The target is the ribonuclease P protein component from Desulfobacterales.

Target sequence: MRRTFTKTDRLRKSQEFKALSKKGKRHFSKLFIIICQKNNASRSRLGITVSKKVGKAVTRNRIKRIIRNFFRLNRHFLKESLDINVIARKASGEAEATAMCNQLEEWIKKVSDTRQE

Starting minibinder sequence: QPLTEEYALRRLKEKGLATPNFVELAITFVRYIQQGREKEFYEWMDKFVEKKGMSLEEQREFLDFIDDVMQ

Co-folded model of the target and the binder:
């Protein structure tokens, strides 16, 4: 069971983000919009979008760290390899780590029960 | 400013976003928030946007409106 997060675990290219935004399945919550789609790779890949409206750089980096740590620890629940973009909404800038993790857990439970195309 | 249906509709009109879909989304959002049921709004919204065939851009634009105007 894999617990590390490396460069190959990341969505990196603008083109990959655009493809995901065009065809991905979405999940809405107070703190996040999560868009995902089955990929042809051997593992899931994570992109994180946090605009400046969410907060200052230290806040935005804290949110990214929380999301990356959640993904590293919880990717084994994913039944298939997905490209994933987690978009932080404005409310995430003042949210506790527990609230962020709870909403990410809700997404994982939902996507684990739903077939991706 | 208290969160009301009238306030939400006024702000949608001011932003030029008062389409029928955004109006229904905004009214429904206010009703769920007033009941303390925000989580259930997002579950309802997921079904609503699929039923109406709203694009991801439209869905995000609505949520940006909520974040920028109503939060």
């Amino acid at each position: 069971m894999r617990r590390t997060f490396t460069k190959t675990d990341r969505l990196r290219k603008s083109q990959e983000f655009k493809a995901l935004s065009k065809k991905g399945k979405r999940h809405f919550s107070k703190l996040f919009i999560i868009i995902c789609q089955k990929n042809n790779a051997s593992r899931s890949r994570l992109g994180i979008t946090v605009s400046k409206k969410v907060g200052k750089a230290v806040t935005r980096n804290r949110i990214k760290r929380i999301i990356r740590n959640f993904f590293r620890l919880n990717r084994h629940f994913l039944k298939e390899s997905l490209d994933i973009n987690v978009i932080a909404r404005k409310a995430s800038g003042e949210a506790e780590a527990t609230a962020m993790c709870n909403q990410l857990e809700e997404w994982i439970k939902k996507v684990s029960d739903t077939r991706q195309e | 400013q208290p969160l009301t249906e009238e306030y939400a509709l006024r702000r949608l009109k001011e932003k030029g976003l008062a389409t029928p879909n955004f109006v229904e989304l905004a009214i429904t959002f206010v009703r769920y928030i007033q009941q303390g049921r925000e989580k259930e709004f997002y579950e309802w919204m997921d079904k609503f946007v699929e039923k109406k065939g709203m694009s991801l851009e439209e869905q995000r634009e609505f949520l940006d409106f909520i974040d920028d105007v109503m939060q």

All structures and binding changes here are computer predictions, not lab measurements.

## E38→F + Y42→F

Binder E38 forms a salt bridge with target K30. Binder Y42, also on helix 3, lies against target F28, S29, K30 and R89 and hydrogen bonds to R89. Replacing both with phenylalanine is predicted to impair binding severely. No reliable complex emerges, perhaps because phenylalanine can make neither polar interaction.

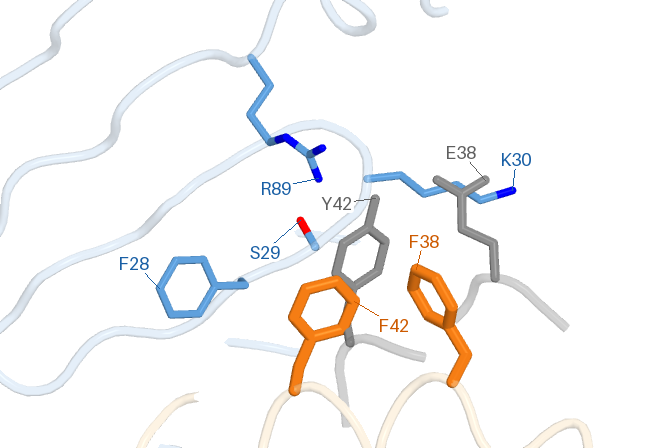
Y42→F + E38→F near target F28, K30 and R89, with old side chains gray, new ones orange and target residues blue. The close-ups each come from a single predicted structure, whose polar contacts are dashed; the discussion ignores those that don't recur across predictions.

## F22→N + Q59→F

Binder F22, on helix 2, has no consistent target contact, while Q59, on helix 4, hydrogen bonds to target R26 and touches F28. The mutant is a better predicted binder and becomes the parent sequence. F59 rests against target R26, F28 and I35. Binder D68 gains a salt bridge to target K90, while E38 and L56 lose some packing. Covering the target's hydrophobic strand residues with a ring plausibly helps, though F22→N may contribute.

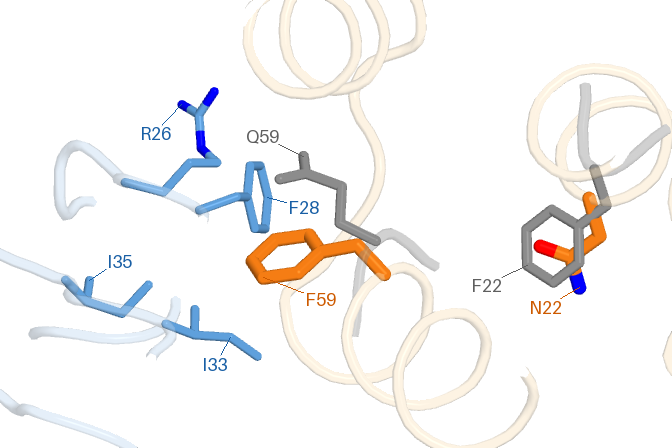
Q59→F + F22→N, shown with target R26, F28, I33 and I35.

## R60→Q + D67→E

On binder helix 4, R60 grazes target I33, T49, S51 and I87. Binder D67 pairs with target R89 and hydrogen bonds to the K90 backbone. The mutant is a far poorer predicted binder. E67 keeps both interactions and Q60 brushes target I87, but binder D68 loses its salt bridge to target K53. The longer glutamate may disturb neighboring charge pairs, although the contacts hardly explain so large a drop.

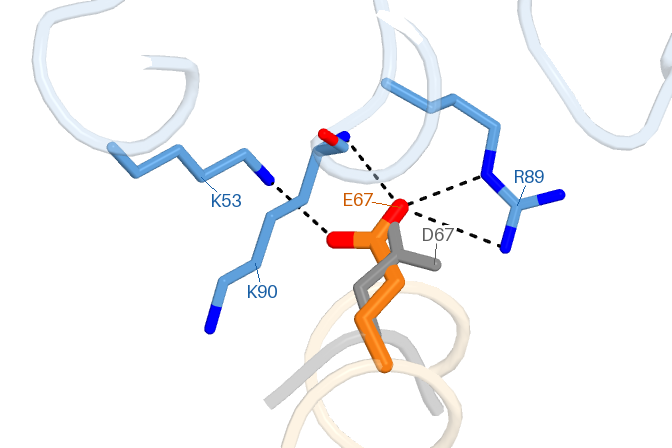
D67→E beside target K53, R89 and K90.

## K39→N + Y42→F

Binder K39, on helix 3, forms a salt bridge with target E106, and binder Y42 hydrogen bonds to target R89. These mutations are predicted to impair binding greatly, leaving no dependable placement. Losing the lysine's charge, the tyrosine's hydroxyl or both could be responsible.

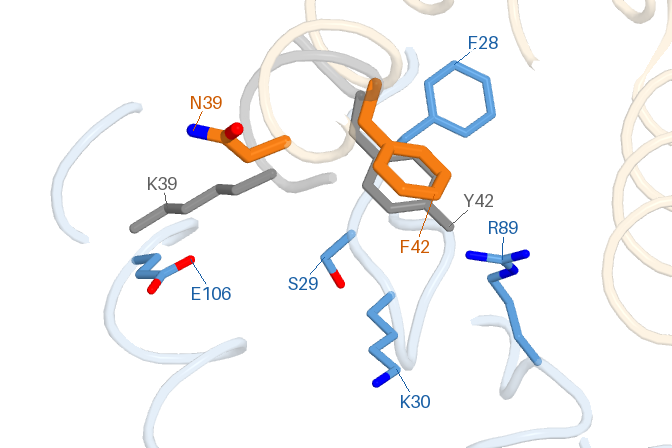
Y42→F + K39→N with target F28, K30, R89 and E106.

## Y42→Q + I66→A

Binder Y42 covers target F28 through K30 and R89, while I66, on helix 4, only skims that arginine. The result is a much poorer predicted binder with no clear docking position. Glutamine can hydrogen bond but lacks the ring's broad surface, and alanine may loosen the binder's own packing.

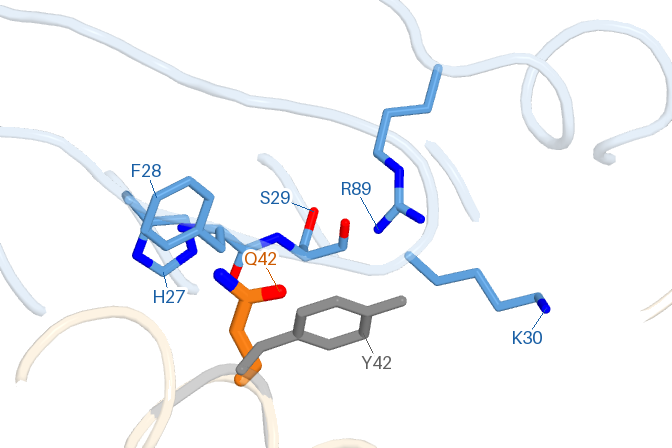
Y42→Q overlaid on the parent's pose, near target F28, K30 and R89.

## Y42→Q + D46→V

The same Y42 mutation now accompanies a change one turn along, where binder D46 forms a salt bridge with target R26 and touches F28. Predicted binding is again badly impaired, and the complex is uncertain. Removing a ring and a charge probably weakens helix 3's hold around target F28.

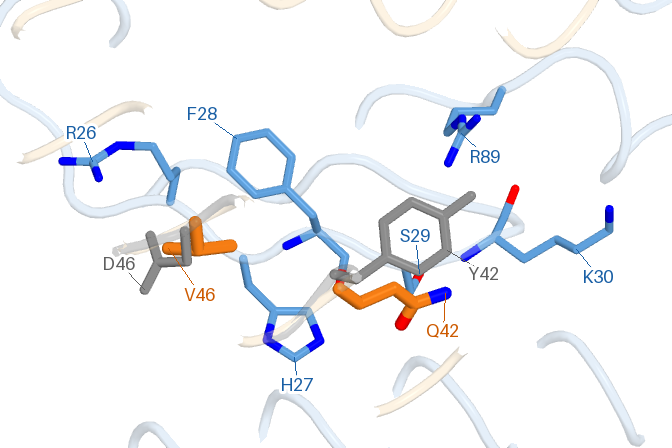
Y42→Q + D46→V overlaid on the parent's pose, with target R26, F28 and R89.

## E38→K + D46→L

Binder E38 and D46 pair with target K30 and R26, respectively. This mutant is a far poorer predicted binder and cannot be placed with confidence. Y42 is intact, so a likely cause is the loss of two acids facing basic residues, perhaps compounded by repulsion from the new lysine.

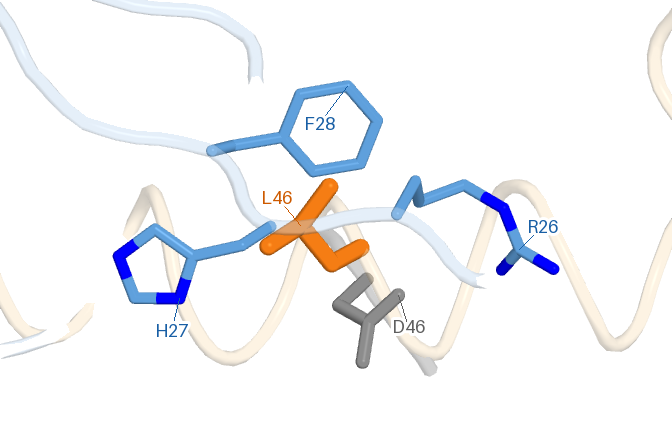
D46→L overlaid on the parent's pose, beside target R26, H27 and F28.

## Y42→F + D68→S

Binder Y42 hydrogen bonds to target R89, and D68, on helix 4, bridges to target K53 and K90. The pair is predicted to impair binding sharply, with no trustworthy bound arrangement. Y42→F has now fared badly with three different partners, which suggests that the hydroxyl matters, but each partner also removes a salt bridge.

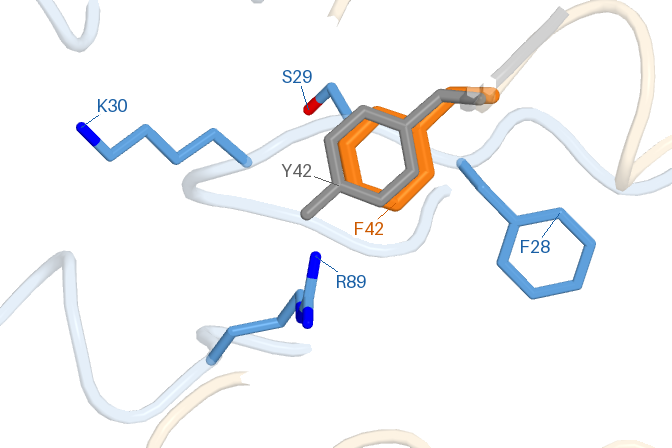
Y42→F among target F28, S29, K30 and R89.

## D46→W + V49→W

On binder helix 3, D46 and V49 both contact target R26 and F28, with D46 supplying a salt bridge to the arginine. Two tryptophans here make a much poorer predicted binder whose position is unresolved. They probably crowd the target strand as well as removing the charge pair.

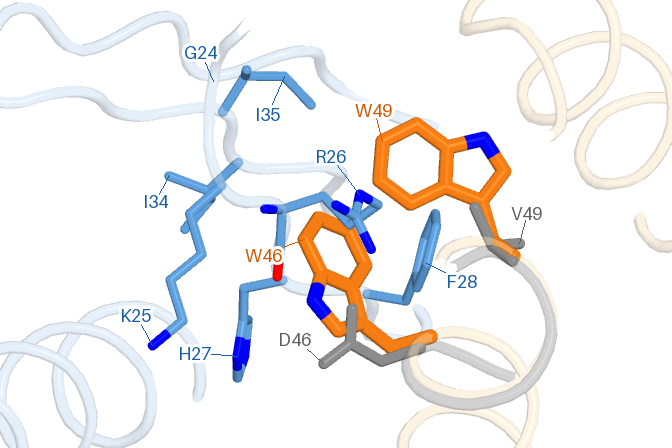
D46→W + V49→W overlaid on the parent's pose, near target R26, F28 and I35.

## K39→H + Y42→N

Binder K39 pairs with target E106, while binder Y42 sits against target F28 through K30 and R89. Predicted binding is heavily impaired, and no convincing complex forms. Mostly neutral histidine is likely a weak substitute for lysine, and asparagine may be too short to fill the tyrosine's place.

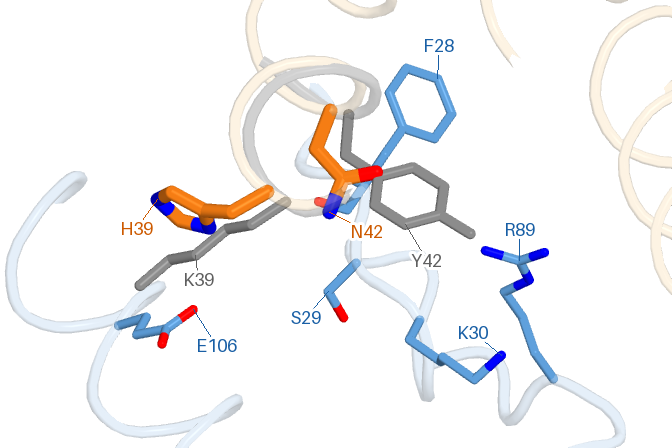
Y42→N + K39→H overlaid on the parent's pose, with target F28, R89 and E106.

## M45→F + E58→Q

Binder M45, on helix 3, touches target F28, whereas E58, on helix 4, makes no lasting target contact. The mutations are predicted to improve binding, and both enter the parent sequence. F45 still meets target F28, and Q58 stays out of contact. A rigid ring may fit F28 better than flexible methionine does, but the contacts are unchanged and neither mutation is tested alone.

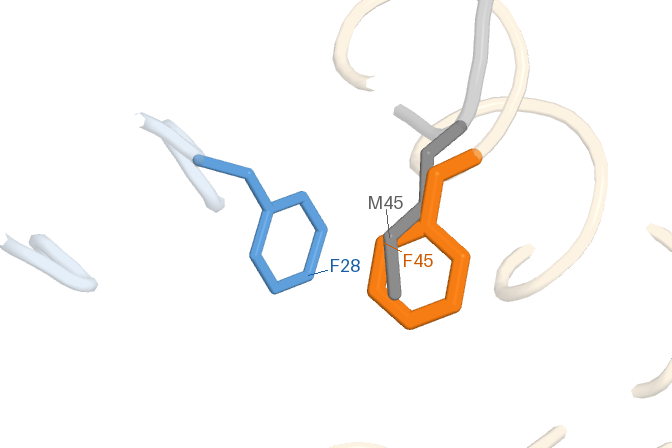
M45→F next to target F28.

## R60→M + L63→V

Binder R60 lightly brushes target I87 and its neighbors, while L63, also on helix 4, nestles against target F28, I33 and R89. The mutant is a far poorer predicted binder. M60 packs against target I87, but V63 reaches only I33. Despite small gains elsewhere, binder K39 loses target E106, and binder Y42 loses target S29 and K30. The shorter valine may underfill the center and shift helix 3.

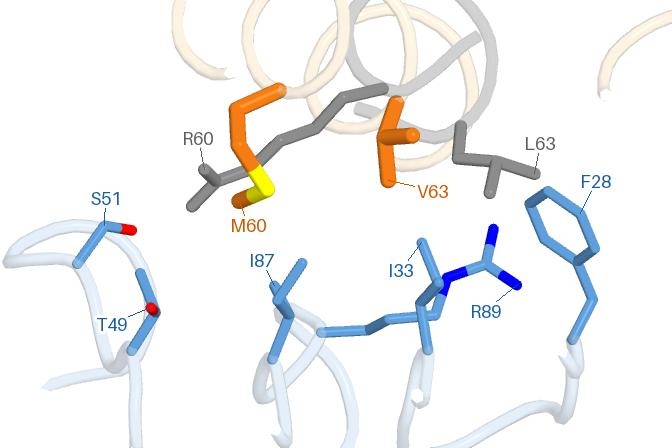
L63→V + R60→M with target F28, I33, I87 and R89.

## D46→P + D67→A

Binder D46 and D67 form salt bridges with target R26 and R89, respectively. Replacing them is predicted to impair binding drastically, leaving the binding mode uncertain. Neither new residue can pair with arginine, and proline probably distorts helix 3 too.

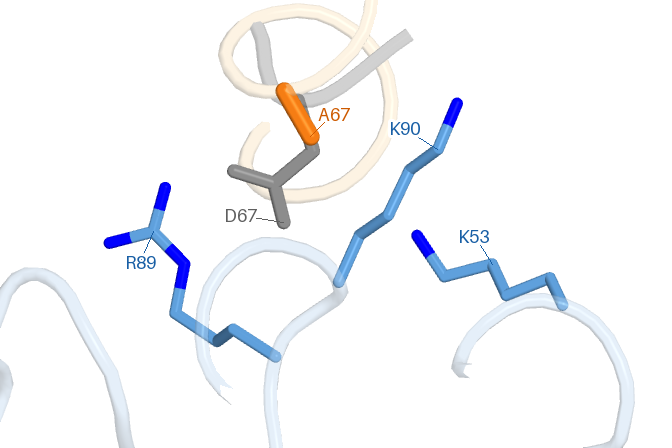
D67→A overlaid on the parent's pose, near target K53, R89 and K90.

## Q34→K + R60→Q

Binder Q34, on helix 2, has no regular target partner, and R60 makes only glancing contact with target I33, T49, S51 and I87. This is a better predicted binder and the new parent sequence. K34 makes no stable contact and Q60 just grazes target I87, so the contacts offer little explanation. Removing a positive charge near a basic surface may help. The result also casts suspicion on D67→E in the earlier R60→Q mutant.

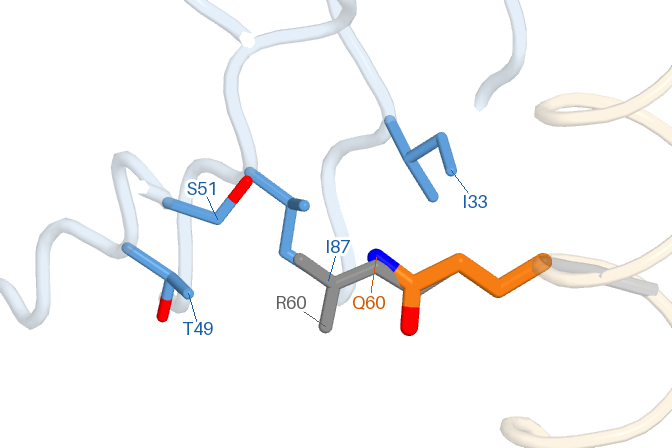
R60→Q beside target I33, T49, S51 and I87.

## V49→Y + D68→E

Binder V49 rests on target R26 and F28, and binder D68 pairs with target K90. Enlarging both is predicted to impair binding greatly. Y49 keeps the same partners, but E68 loses the salt bridge. Binder F59 also loses target R26, although binder L63 gains a backbone hydrogen bond to target R89. Tyrosine may crowd F59, and glutamate may put its charge out of position.

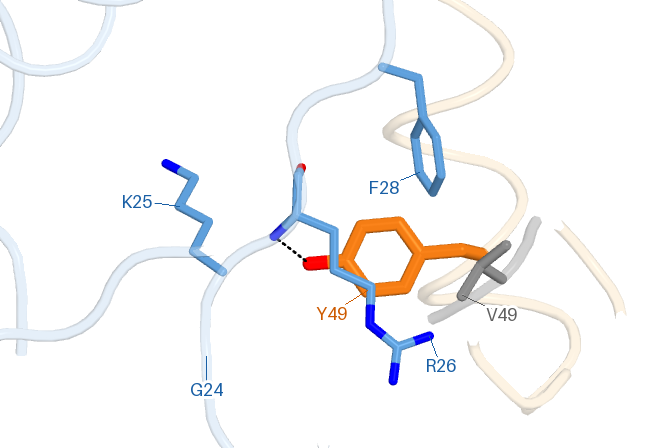
V49→Y near target G24, K25, R26 and F28.

## Y42→M + L56→P

Binder Y42 spans target F28 through K30 and R89, while L56, early in helix 4, touches target S21. The mutant is a much poorer predicted binder without a well-defined placement. Methionine cannot reproduce the tyrosine's hydrogen bond, and proline may sacrifice packing or alter the helix.

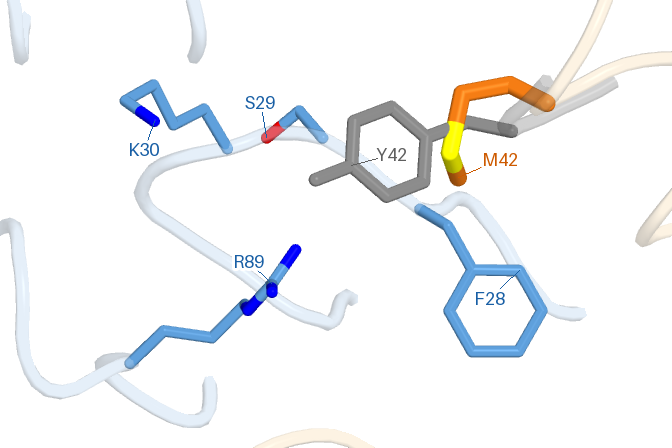
Y42→M overlaid on the parent's pose, with target F28, K30 and R89.

## E38→W + L63→Q

Binder E38 now scarcely reaches target K30, while binder L63 sits against target F28, I33 and R89. These mutations are predicted to impair binding severely. The binder docks differently, with W38 against target R26 and Q63 touching target H27 and hydrogen bonding to the R26 and F28 backbone. Polar glutamine probably suits the leucine's hydrophobic site poorly, though tryptophan could also drive the move.

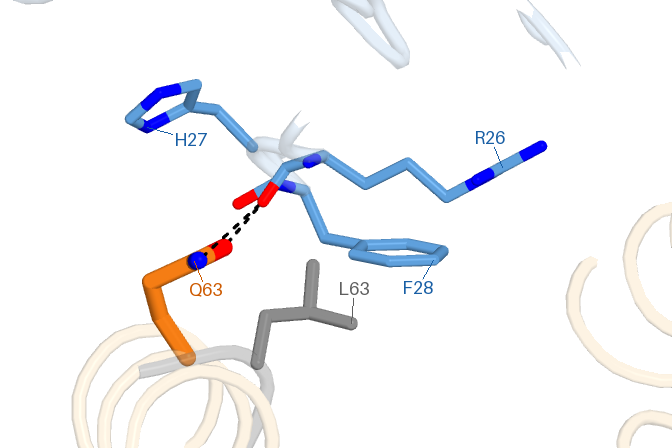
L63→Q with target R26, H27 and F28, the parent binder overlaid on the mutant's pose.

## What this target wants

The best design carries F22→N + Q34→K + M45→F + E58→Q + Q59→F + R60→Q. It is a far better predicted binder than the start, with a confidently modelled interface.

Final sequence: QPLTEEYALRRLKEKGLATPNNVELAITFVRYIKQGREKEFYEWFDKFVEKKGMSLEQFQEFLDFIDDVMQ

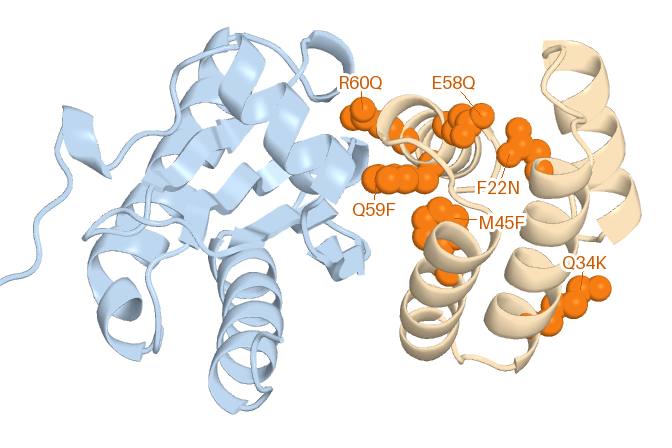
The final complex, with the target pale blue, the binder pale orange and side chains that differ from the start as orange spheres.

The predictions favor a hydrophobic cluster around target F28, built from binder Y42, F45, V49, F59 and L63, with L56 touching target S21 at the edge. Phenylalanines at 45 and 59 each appear in an improved mutant, while the compact valine at 49 and the leucine at 63 seem worth keeping. Position 42 appears to want tyrosine, which both packs and hydrogen bonds to target R89.

Around that cluster, the predictions favor complementary charges. Binder D46 and E50 pair with target R26, and binder D64, D67 and D68 pair with target K53, R89 and K90, respectively. Binder K39 supplies a positive partner for target E106, while neutral glutamine serves at position 60.

They disfavor stripping away those charges, lengthening the aspartates at 67 or 68, adding bulk at 46 and 49, making 63 smaller or polar, and putting proline in the contacting helices. Because every mutant changes two residues, each of these single-position preferences remains an inference.